Let's begin with the surface. The target is a DUF2325 domain-containing protein, and the part our binder covers has three pieces. One is a helix running from L56 to L68, with greasy L60, V63 and F67 alongside charged R64. Next to it is a strand, T74 to L77. Beyond that come a loop, K78 to S82, and a second helix carrying F90, S93 and V94.

Target sequence: MNVLLLGRKGVVVEEARRRLGLSGVRLYGGSNIDDVRRVFDEAPIDHVVMGAGIDLPARLEIVREIFLRSDTTTVHLKDVASGPEGFLPFVRSVLAGLRGQALDALGASR

The binder is a 64-residue minibinder. Its second helix lies on the target's first helix, and its second strand runs along the target's strand, where binder I34 shares a backbone hydrogen bond with target V75.

Starting binder: MKIEKIKEKIKEARELGFELSVEPYEEGFEFIYIRPKEGKGKEISEKNLDEFLEILEKAIKLLQ

Predicted starting complex, target first:
Amino acid sequence: MNVLLLGRKGVVVEEARRRLGLSGVRLYGGSNIDDVRRVFDEAPIDHVVMGAGIDLPARLEIVREIFLRSDTTTVHLKDVASGPEGFLPFVRSVLAGLRGQALDALGASR
Amino acid sequence: MKIEKIKEKIKEARELGFELSVEPYEEGFEFIYIRPKEGKGKEISEKNLDEFLEILEKAIKLLQ
């Protein structure tokens, strides 16, 4: 499972990997639309998790870019800034919910 | 009510081919997640995508 993490000042992927402790997840990091383009050119991305620190116009442009490239990627937006301490717990919650969602189906019965 | 307005945005997004979901999280901590409808995302016109982005912007502003 390939996951792109986006934050205003970027994401330290090695620290995120260590703190999340999730097996079977490959993490990518970035902060802007150029990073998104670069990562999507490199690998198929299953999920994007975007922090609230990225301003609204930039978030919309990033969502647009993702959905021009992929019909299978999910995008997860944190709506309120809880500071750097809130982002990785949010990422963990999103990824845990996605695994449970695949078993329990969030309105998306496949 | 904020909840009812969000439900309207979710319905509008679905009509354009996008799953939009908003989940309350504790005291006003909310998050949004989005996915294209399975098997239909590649047929989404740029017009529908642009219309969806307007809906998404309004949904985000309702949560602020």
């Amino acid at each position: 499972m390939n996951v792109l993490l986006l934050g205003r000042k970027g994401v330290v992927v090695e620290e995120a990997r260590r703190r999340l402790g999730l097996s079977g997840v490959r993490l990518y990091g970035g902060s802007n639309i150029d990073d998104v383009r670069r990562v999507f050119d490199e690998a198929p991305i299953d999920h994007v998790v975007m922090g609230a620190g990225i301003d609204l116009p930039a978030r919309l442009e990033i969502v647009r870019e993702i959905f021009l490239r992929s019909d299978t990627t999910t995008v997860h937006l944190k709506d309120v800034a809880s500071g750097p301490e809130g982002f990785l717990p949010f990422v963990r919650s999103v990824l845990a919910g996605l695994r449970g969602q695949a078993l329990d189906a969030l309105g998306a019965s496949r | 009510m904020k909840i009812e307005k969000i439900k309207e945005k979710i319905k509008e997004a679905r009509e354009l081919g996008f799953e939009l979901s908003v989940e309350p999280y504790e005291e006003g901590f909310e998050f949004i997640y989005i996915r294209p409808k399975e098997g239909k995302g590649k047929e989404i016109s740029e017009k529908n995508l642009d219309e969806f982005l307007e809906i998404l912007e309004k949904a985000i502003k309702l949560l602020q």

One caution: the structures and the outcomes here are all computed, not measured, so experiments could disagree.

Each design is compared with the baseline, the best binder so far. For now, that is the starting binder.

## I34A

I34 sits on the binder's second strand. Its side chain rests on the target's F67, and its backbone bonds to V75. The edit trims that side chain to alanine.

We look at I34A first. Predicted call: it does nothing much to binding. The backbone bond to V75 survives while the side chain's contact with F67 goes. Perhaps that one greasy contact counts for little here. The baseline stays.

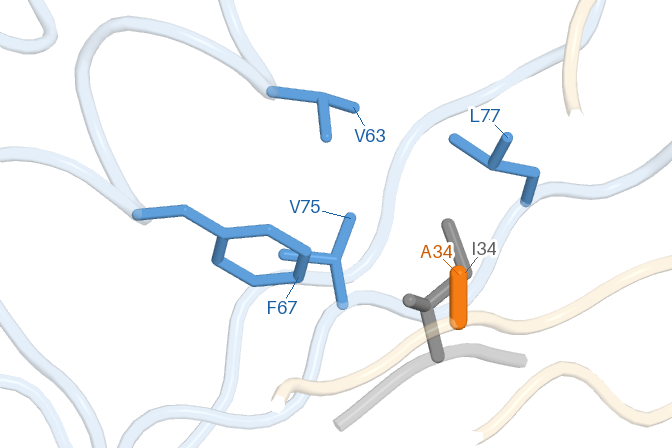
I34A on the binder, old side chain gray and new one orange, with target residues V63, F67, V75 and L77 in blue. Only one of the repeated predictions is pictured each time, with dashes for its possible hydrogen bonds; the description keeps to bonds found in a majority of the models.

## I34E with E46D

Same strand position, different edit: I34 becomes glutamate. Alongside it, E46 on the second helix, which forms a salt bridge with the target's R64, becomes the shorter aspartate.

With I34E and E46D applied, binding to the target is presumably reduced. E34 now touches T74, without the F67 contact or the V75 backbone bond, and D46 makes only faint contact with R64 and L68. A charge in place of a greasy side chain may hurt, as may the shorter acid, but the pair can't be separated. The baseline stays.

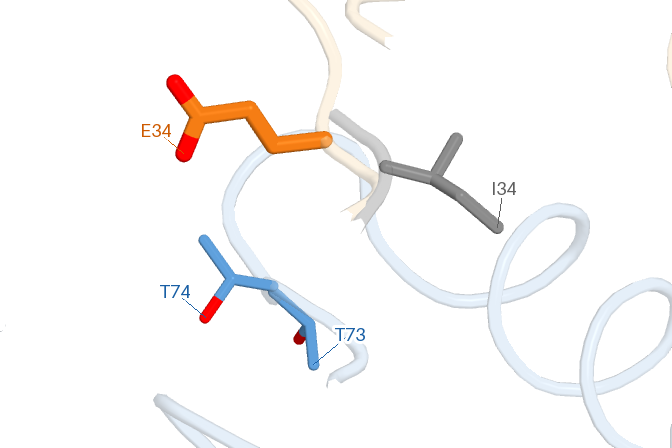
I34E, with the old binder laid onto the new pose, near target residues T73 and T74.

## Y33R with F52Y

Y33, on the second strand, lies against the target's H76 and L106. F52, on the second helix, lies against F67. The edits make them arginine and tyrosine.

Here Y33R with F52Y is predicted to lower binding. R33 keeps H76 but loses L106, while Y52 still covers F67. A charged side chain is probably a poorer partner for L106 than an aromatic ring, though F52Y could also contribute. The baseline stays.

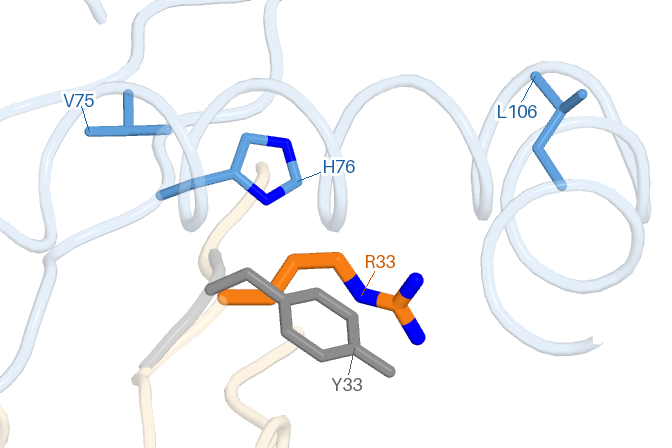
Y33R on the binder, with target residues V75, H76 and L106.

## L49Q with F52E

Now the middle of the second helix. L49 nestles among the target's R64, F67 and L68, and F52 covers F67. The edits turn them into glutamine and glutamate.

Carrying L49Q and F52E, the binder is predicted to bind far worse than the baseline. The model finds no placement it trusts, so there are no new contacts to read. Putting polar and charged groups against F67 and L68 is a likely cause, with the blame unassigned between the two. The baseline stays.

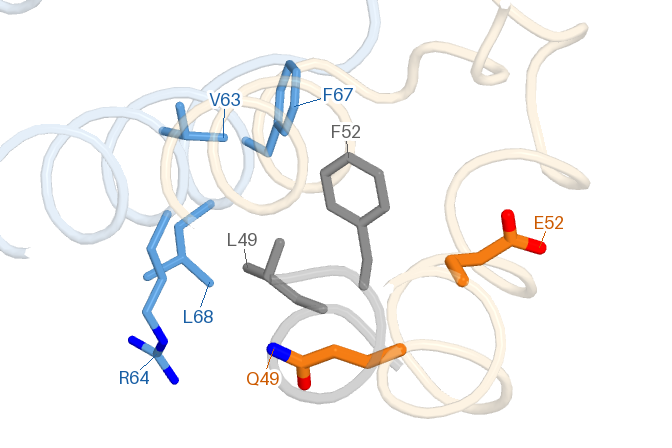
L49Q and F52E, with the variant laid onto the earlier design's pose, near target residues V63, R64, F67 and L68.

## R35L with P36I

Back to the end of the second strand. R35 touches the target's T74, and P36 touches F67 and D71. Both edits bring in greasy side chains, leucine and isoleucine.

The variant with R35L and P36I is thought to leave this binder much less able to bind the target. Again the model can't settle on a docked arrangement. Without one, the contacts can't tell us why, or which edit matters more. The baseline stays.

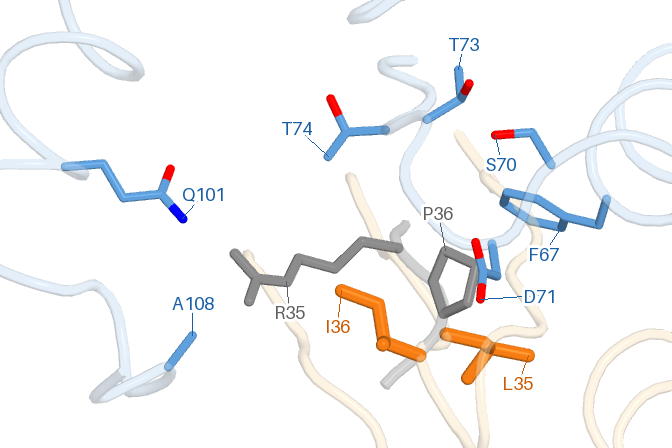
R35L and P36I, with the variant laid onto the earlier design's pose, near target residues F67, S70, D71, T73, T74, Q101 and A108.

## G41K with I60M

G41 is in a binder loop, only grazing the target's D71. I60, late in the second helix, sits on L56. They become lysine and methionine.

We look at G41K and I60M together. Predicted call: about level with the baseline. K41 still only grazes D71. M60 reaches R59 and L77 as well as L56, and binder I32 picks up L77, while E57 lets go of L56. Methionine is greasy too, which may be why it is tolerated. The baseline stays.

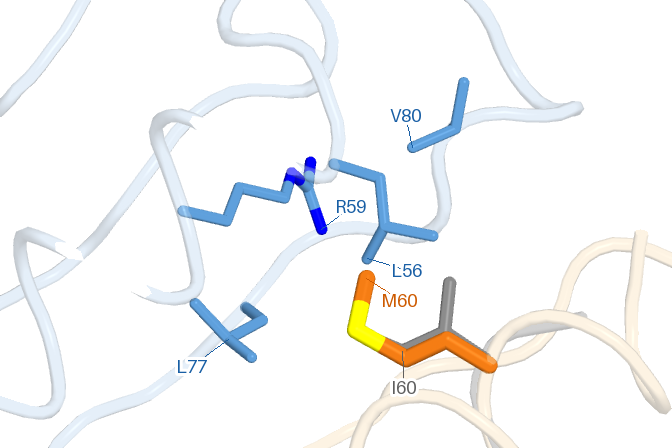
I60M on the binder, with target residues L56, R59, L77 and V80.

## Q64A

Q64 is the binder's last residue, loosely brushing the target's R59. The edit leaves just a small alanine.

With Q64A applied, binding to the target is presumably maintained. A64 has no lasting contact, and E57 loses its hold on L56. There was little at this position to lose, which probably explains the level result. The baseline stays.

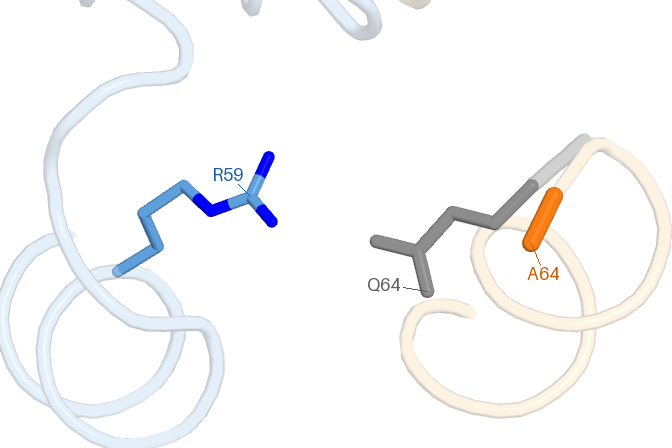
Q64A on the binder, with target residue R59.

## K42Y with L53S

K42 is a loop residue barely reaching the target's D71. L53, on the second helix, covers V63 and R64. The edits are tyrosine and serine.

Here K42Y with L53S is predicted to lower binding by a wide margin. The binder shifts on the target. Y42 touches nothing steadily, S53 only skims L60 and R64, and E46 loses its salt bridge with R64. Serine is small and polar, likely a poor replacement for leucine beside V63, but K42Y came along too. The baseline stays.

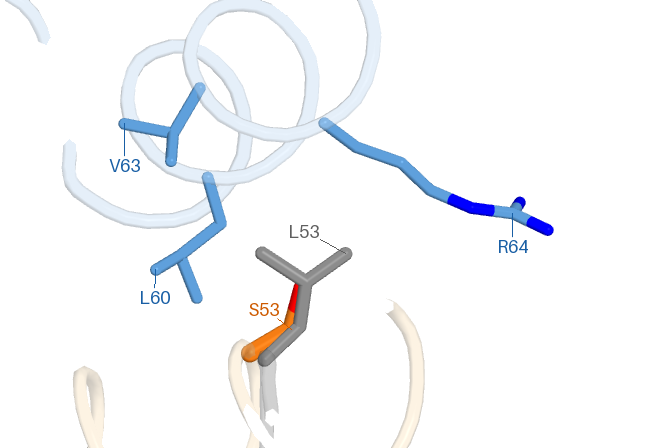
L53S on the binder, with target residues L60, V63 and R64.

## F18Y with Q64E

F18, on the binder's first strand, rests on the target's F67. It becomes tyrosine, while Q64, at the tail, becomes glutamate.

Carrying F18Y and Q64E, the binder is predicted to bind about like the baseline. Y18 stays on F67, and E64 brushes V80 instead of R59. Elsewhere F29 gains S82 and E57 loses L56. Tyrosine keeps the aromatic ring, which may be what F67 needs. The baseline stays.

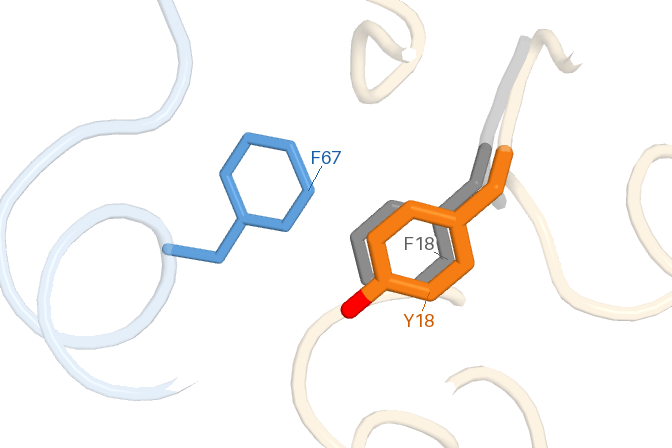
F18Y on the binder, with target residue F67.

## E30P

E30, on the second strand, lies at the fringe, in slight contact with the target's D79. The edit is to proline.

The E30P variant is thought to leave this binder better able to bind the target. P30 itself still barely meets D79. The news is next door: binder Y25 now hydrogen-bonds to D79 and S82 and packs against D79, while E57 loses L56. Removing a negative charge near acidic D79 may help. E30P is carried forward as the new baseline.

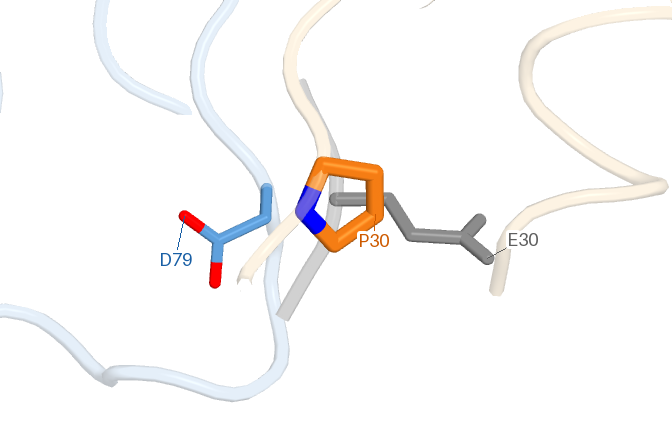
E30P on the binder, with target residue D79.

## I32V

I32 is on the second strand. Its backbone bonds to the target's L77, and its side chain lies on that same leucine. Valine is one carbon shorter.

We look at I32V. Predicted call: it reduces binding. V32 keeps both kinds of contact with L77, and I34 even adds one there, but Y25 no longer packs on D79. The smaller side chain may simply cover less of L77. The baseline, with E30P, stays.

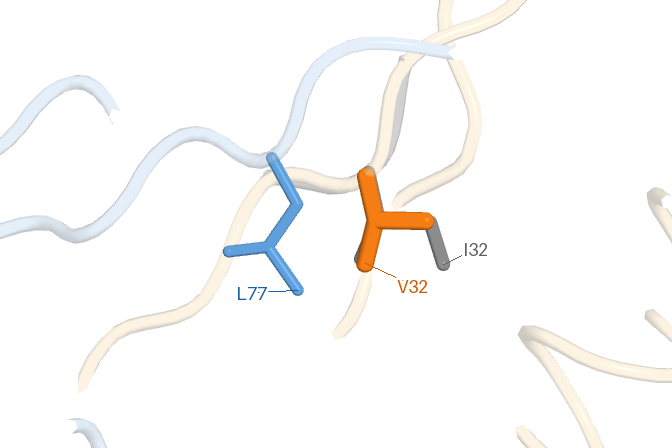
I32V on the binder, with target residue L77.

## E26L with L56Y

E26, on the first strand, hovers near the target's P89 and S93. L56, on the second helix, fills in among L60, V63 and L77. They become leucine and tyrosine.

With E26L and L56Y applied, binding to the target is presumably much reduced. L26 faintly meets L103 and R110 instead. Y56 keeps L60 and L77 but not V63. F52 gains F67, yet Y25 loses its bonds to D79 and S82. Tyrosine's bulk and polarity may suit this greasy spot poorly, though the edits aren't separated. The baseline stays.

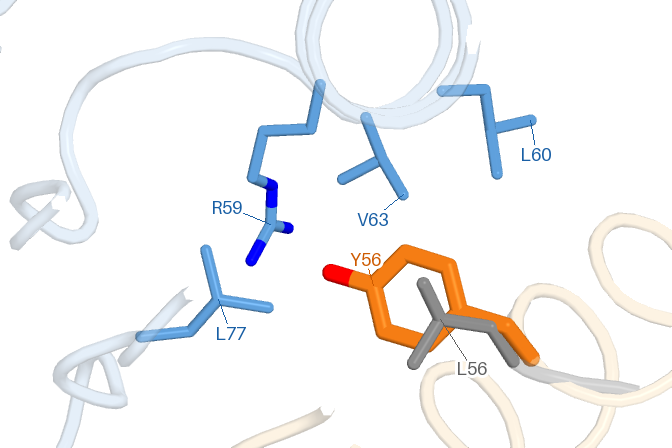
L56Y on the binder, with target residues R59, L60, V63 and L77.

## I34A, revisited

The same edit as our first, now alongside P30. I34 again touches the target's F67 and shares the backbone bond with V75.

Here I34A is predicted to keep binding steady. A34 holds on to both contacts, and F52 now covers F67 as well. With those contacts in place, losing part of the side chain seems affordable. The baseline stays.

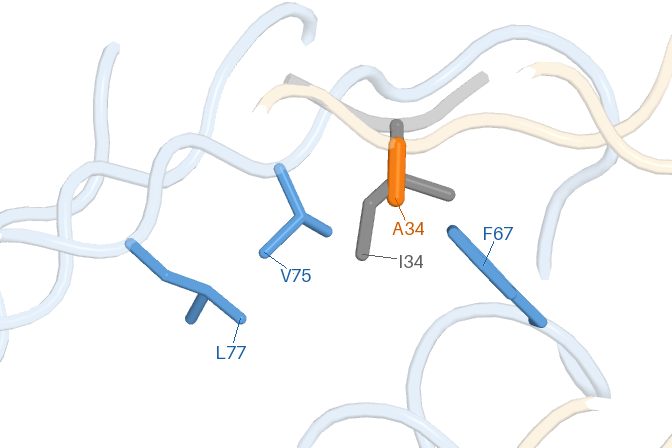
I34A on the binder carrying P30, with target residues F67, V75 and L77.

## Y25I with F31M

Y25, on the first strand, bonds to the target's D79 and S82 and packs on D79, F90 and S93. F31, on the second strand, covers H76, F90 and V94. They become isoleucine and methionine.

Carrying Y25I and F31M, the binder is predicted to bind worse than the baseline. Both new side chains touch only F90. I34 gains L77, but F29 loses D79. Isoleucine has no side-chain group that can hydrogen-bond, a plausible part of the loss; F31M may be another. The baseline stays.

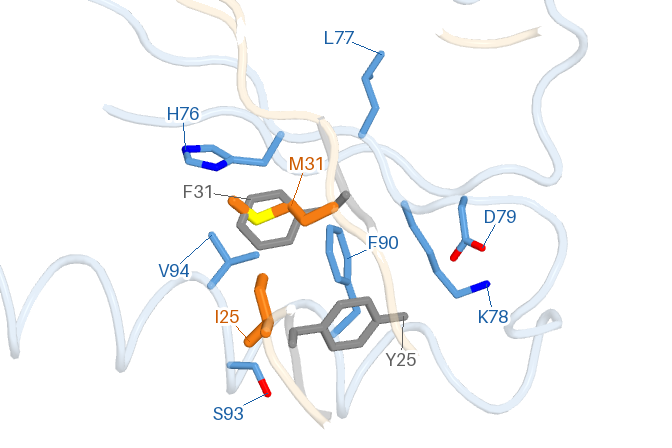
Y25I and F31M on the binder, with target residues H76, L77, K78, D79, F90, S93 and V94.

## P36K with K61L

P36, at the end of the second strand, touches the target's F67 and D71. K61, late in the second helix, lies on L56. The edits are lysine and leucine.

The variant with P36K and K61L is thought to leave this binder better able to bind the target. K36 forms a salt bridge with D71 and a hydrogen bond to F67's backbone, keeping its packing on both. L61 stays on L56. I34 gains V63 and V75, and F52 gains F67. Lysine's positive charge suits acidic D71, and leucine suits L56, but the credit is shared. Both edits join E30P in the new baseline.

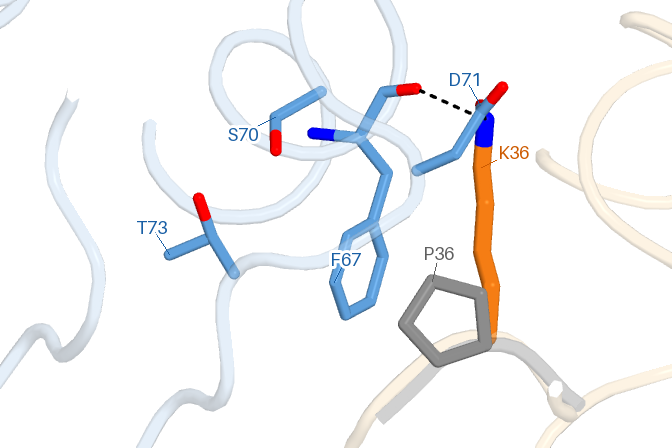
P36K on the binder, with target residues F67, S70, D71 and T73.

## F29Y with I32M

F29, on the second strand, packs on the target's D79, A81 and S82. I32 has its backbone bond and side-chain packing on L77. They become tyrosine and methionine.

We look at F29Y and I32M. Predicted call: binding drops sharply. The binder moves, and neither new residue keeps a steady contact. Y25 loses its packing on D79, F31 loses H76, and I60 loses L77. The contacts show the collapse but not which edit starts it. The baseline stays.

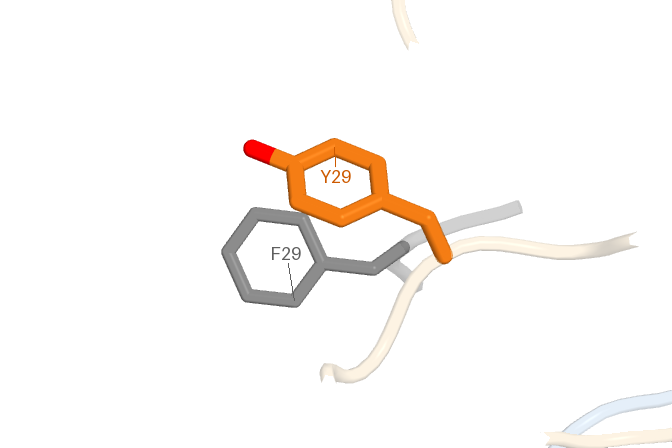
F29Y, with the old binder laid onto the new pose and no target residue close enough to be drawn.

## L49D

L49 again, alone this time, among the target's R64, F67 and L68. The edit is to aspartate.

With L49D applied, binding to the target is presumably much reduced. D49 barely reaches L68, and E46 loses its salt bridge with R64. A charged side chain is probably a bad match for F67 and L68. The baseline stays.

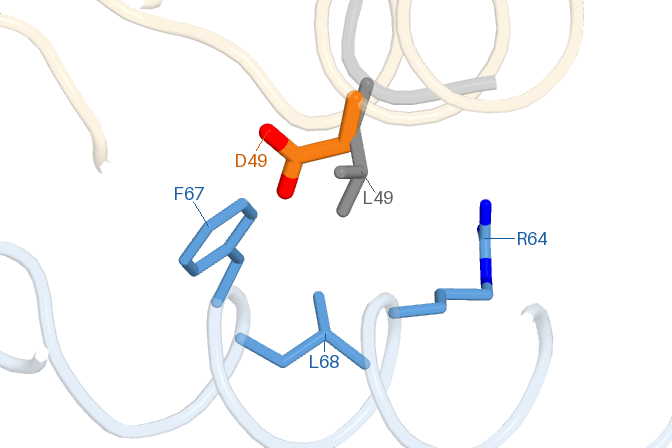
L49D on the binder, with target residues R64, F67 and L68.

## F31Y with I34A

F31 covers the target's H76, F90 and V94. I34 now packs on V63, F67 and V75, besides its backbone bond to V75. They become tyrosine and alanine.

Here F31Y with I34A is predicted to lower binding. Y31 keeps all its neighbors. A34 keeps F67 and the backbone bond but loses its packing on V63 and V75. Less greasy contact at 34 may matter more on this baseline, though F31Y could share the blame. The baseline stays.

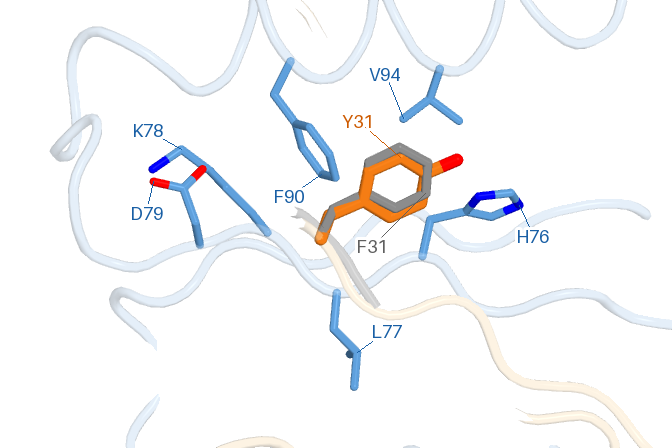
F31Y on the binder, with target residues H76, L77, K78, D79, F90 and V94.

## What this target wants

The overall best is therefore the starting binder plus E30P, P36K and K61L, with predicted binding far better than at the start.

Final binder: MKIEKIKEKIKEARELGFELSVEPYEEGFPFIYIRKKEGKGKEISEKNLDEFLEILEKAILLLQ

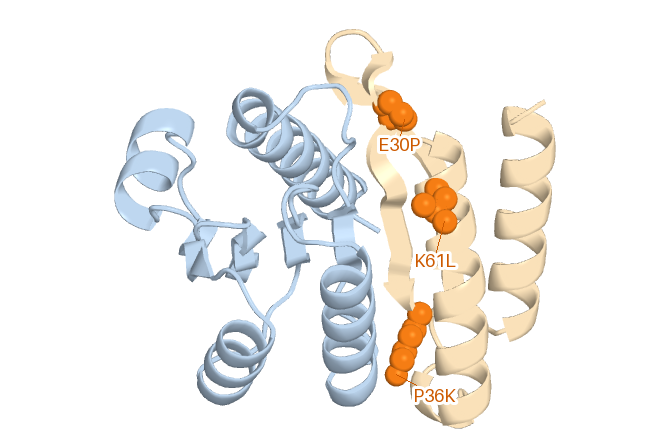
The whole final complex, target pale blue and binder pale orange, with the side chains that differ from the start as orange spheres.

So what do the predictions favor? First, a greasy second helix. Leucine at 49 is the clearest case: aspartate alone is predicted to be very costly. Leucines at 53 and 56 look important too, though their edits came with others. F52 covers F67, and it is best kept free of charge, with the same caution.

Second, a second strand that stays against the target's strand. Keep isoleucine at 32, where even valine is predicted to cost something. Position 34 is more forgiving: alanine alone holds level, but glutamate appears in a losing pair.

Third, the right partners for the target's acids. Proline at 30 is favored near D79, and Y25 can hydrogen-bond there. Lysine at 36 suits D71, while leucine at 61 suits L56, though those two were only tried together. E46 and D50 both pair with the target's R64, so keeping those acids is sensible.

Some places look tolerant. Alanine is fine at 64, and tyrosine at 18 and methionine at 60 sit in designs that hold level. The main things to avoid are charged or small polar side chains against V63, F67 and L68, and changes that pull the second strand off the target.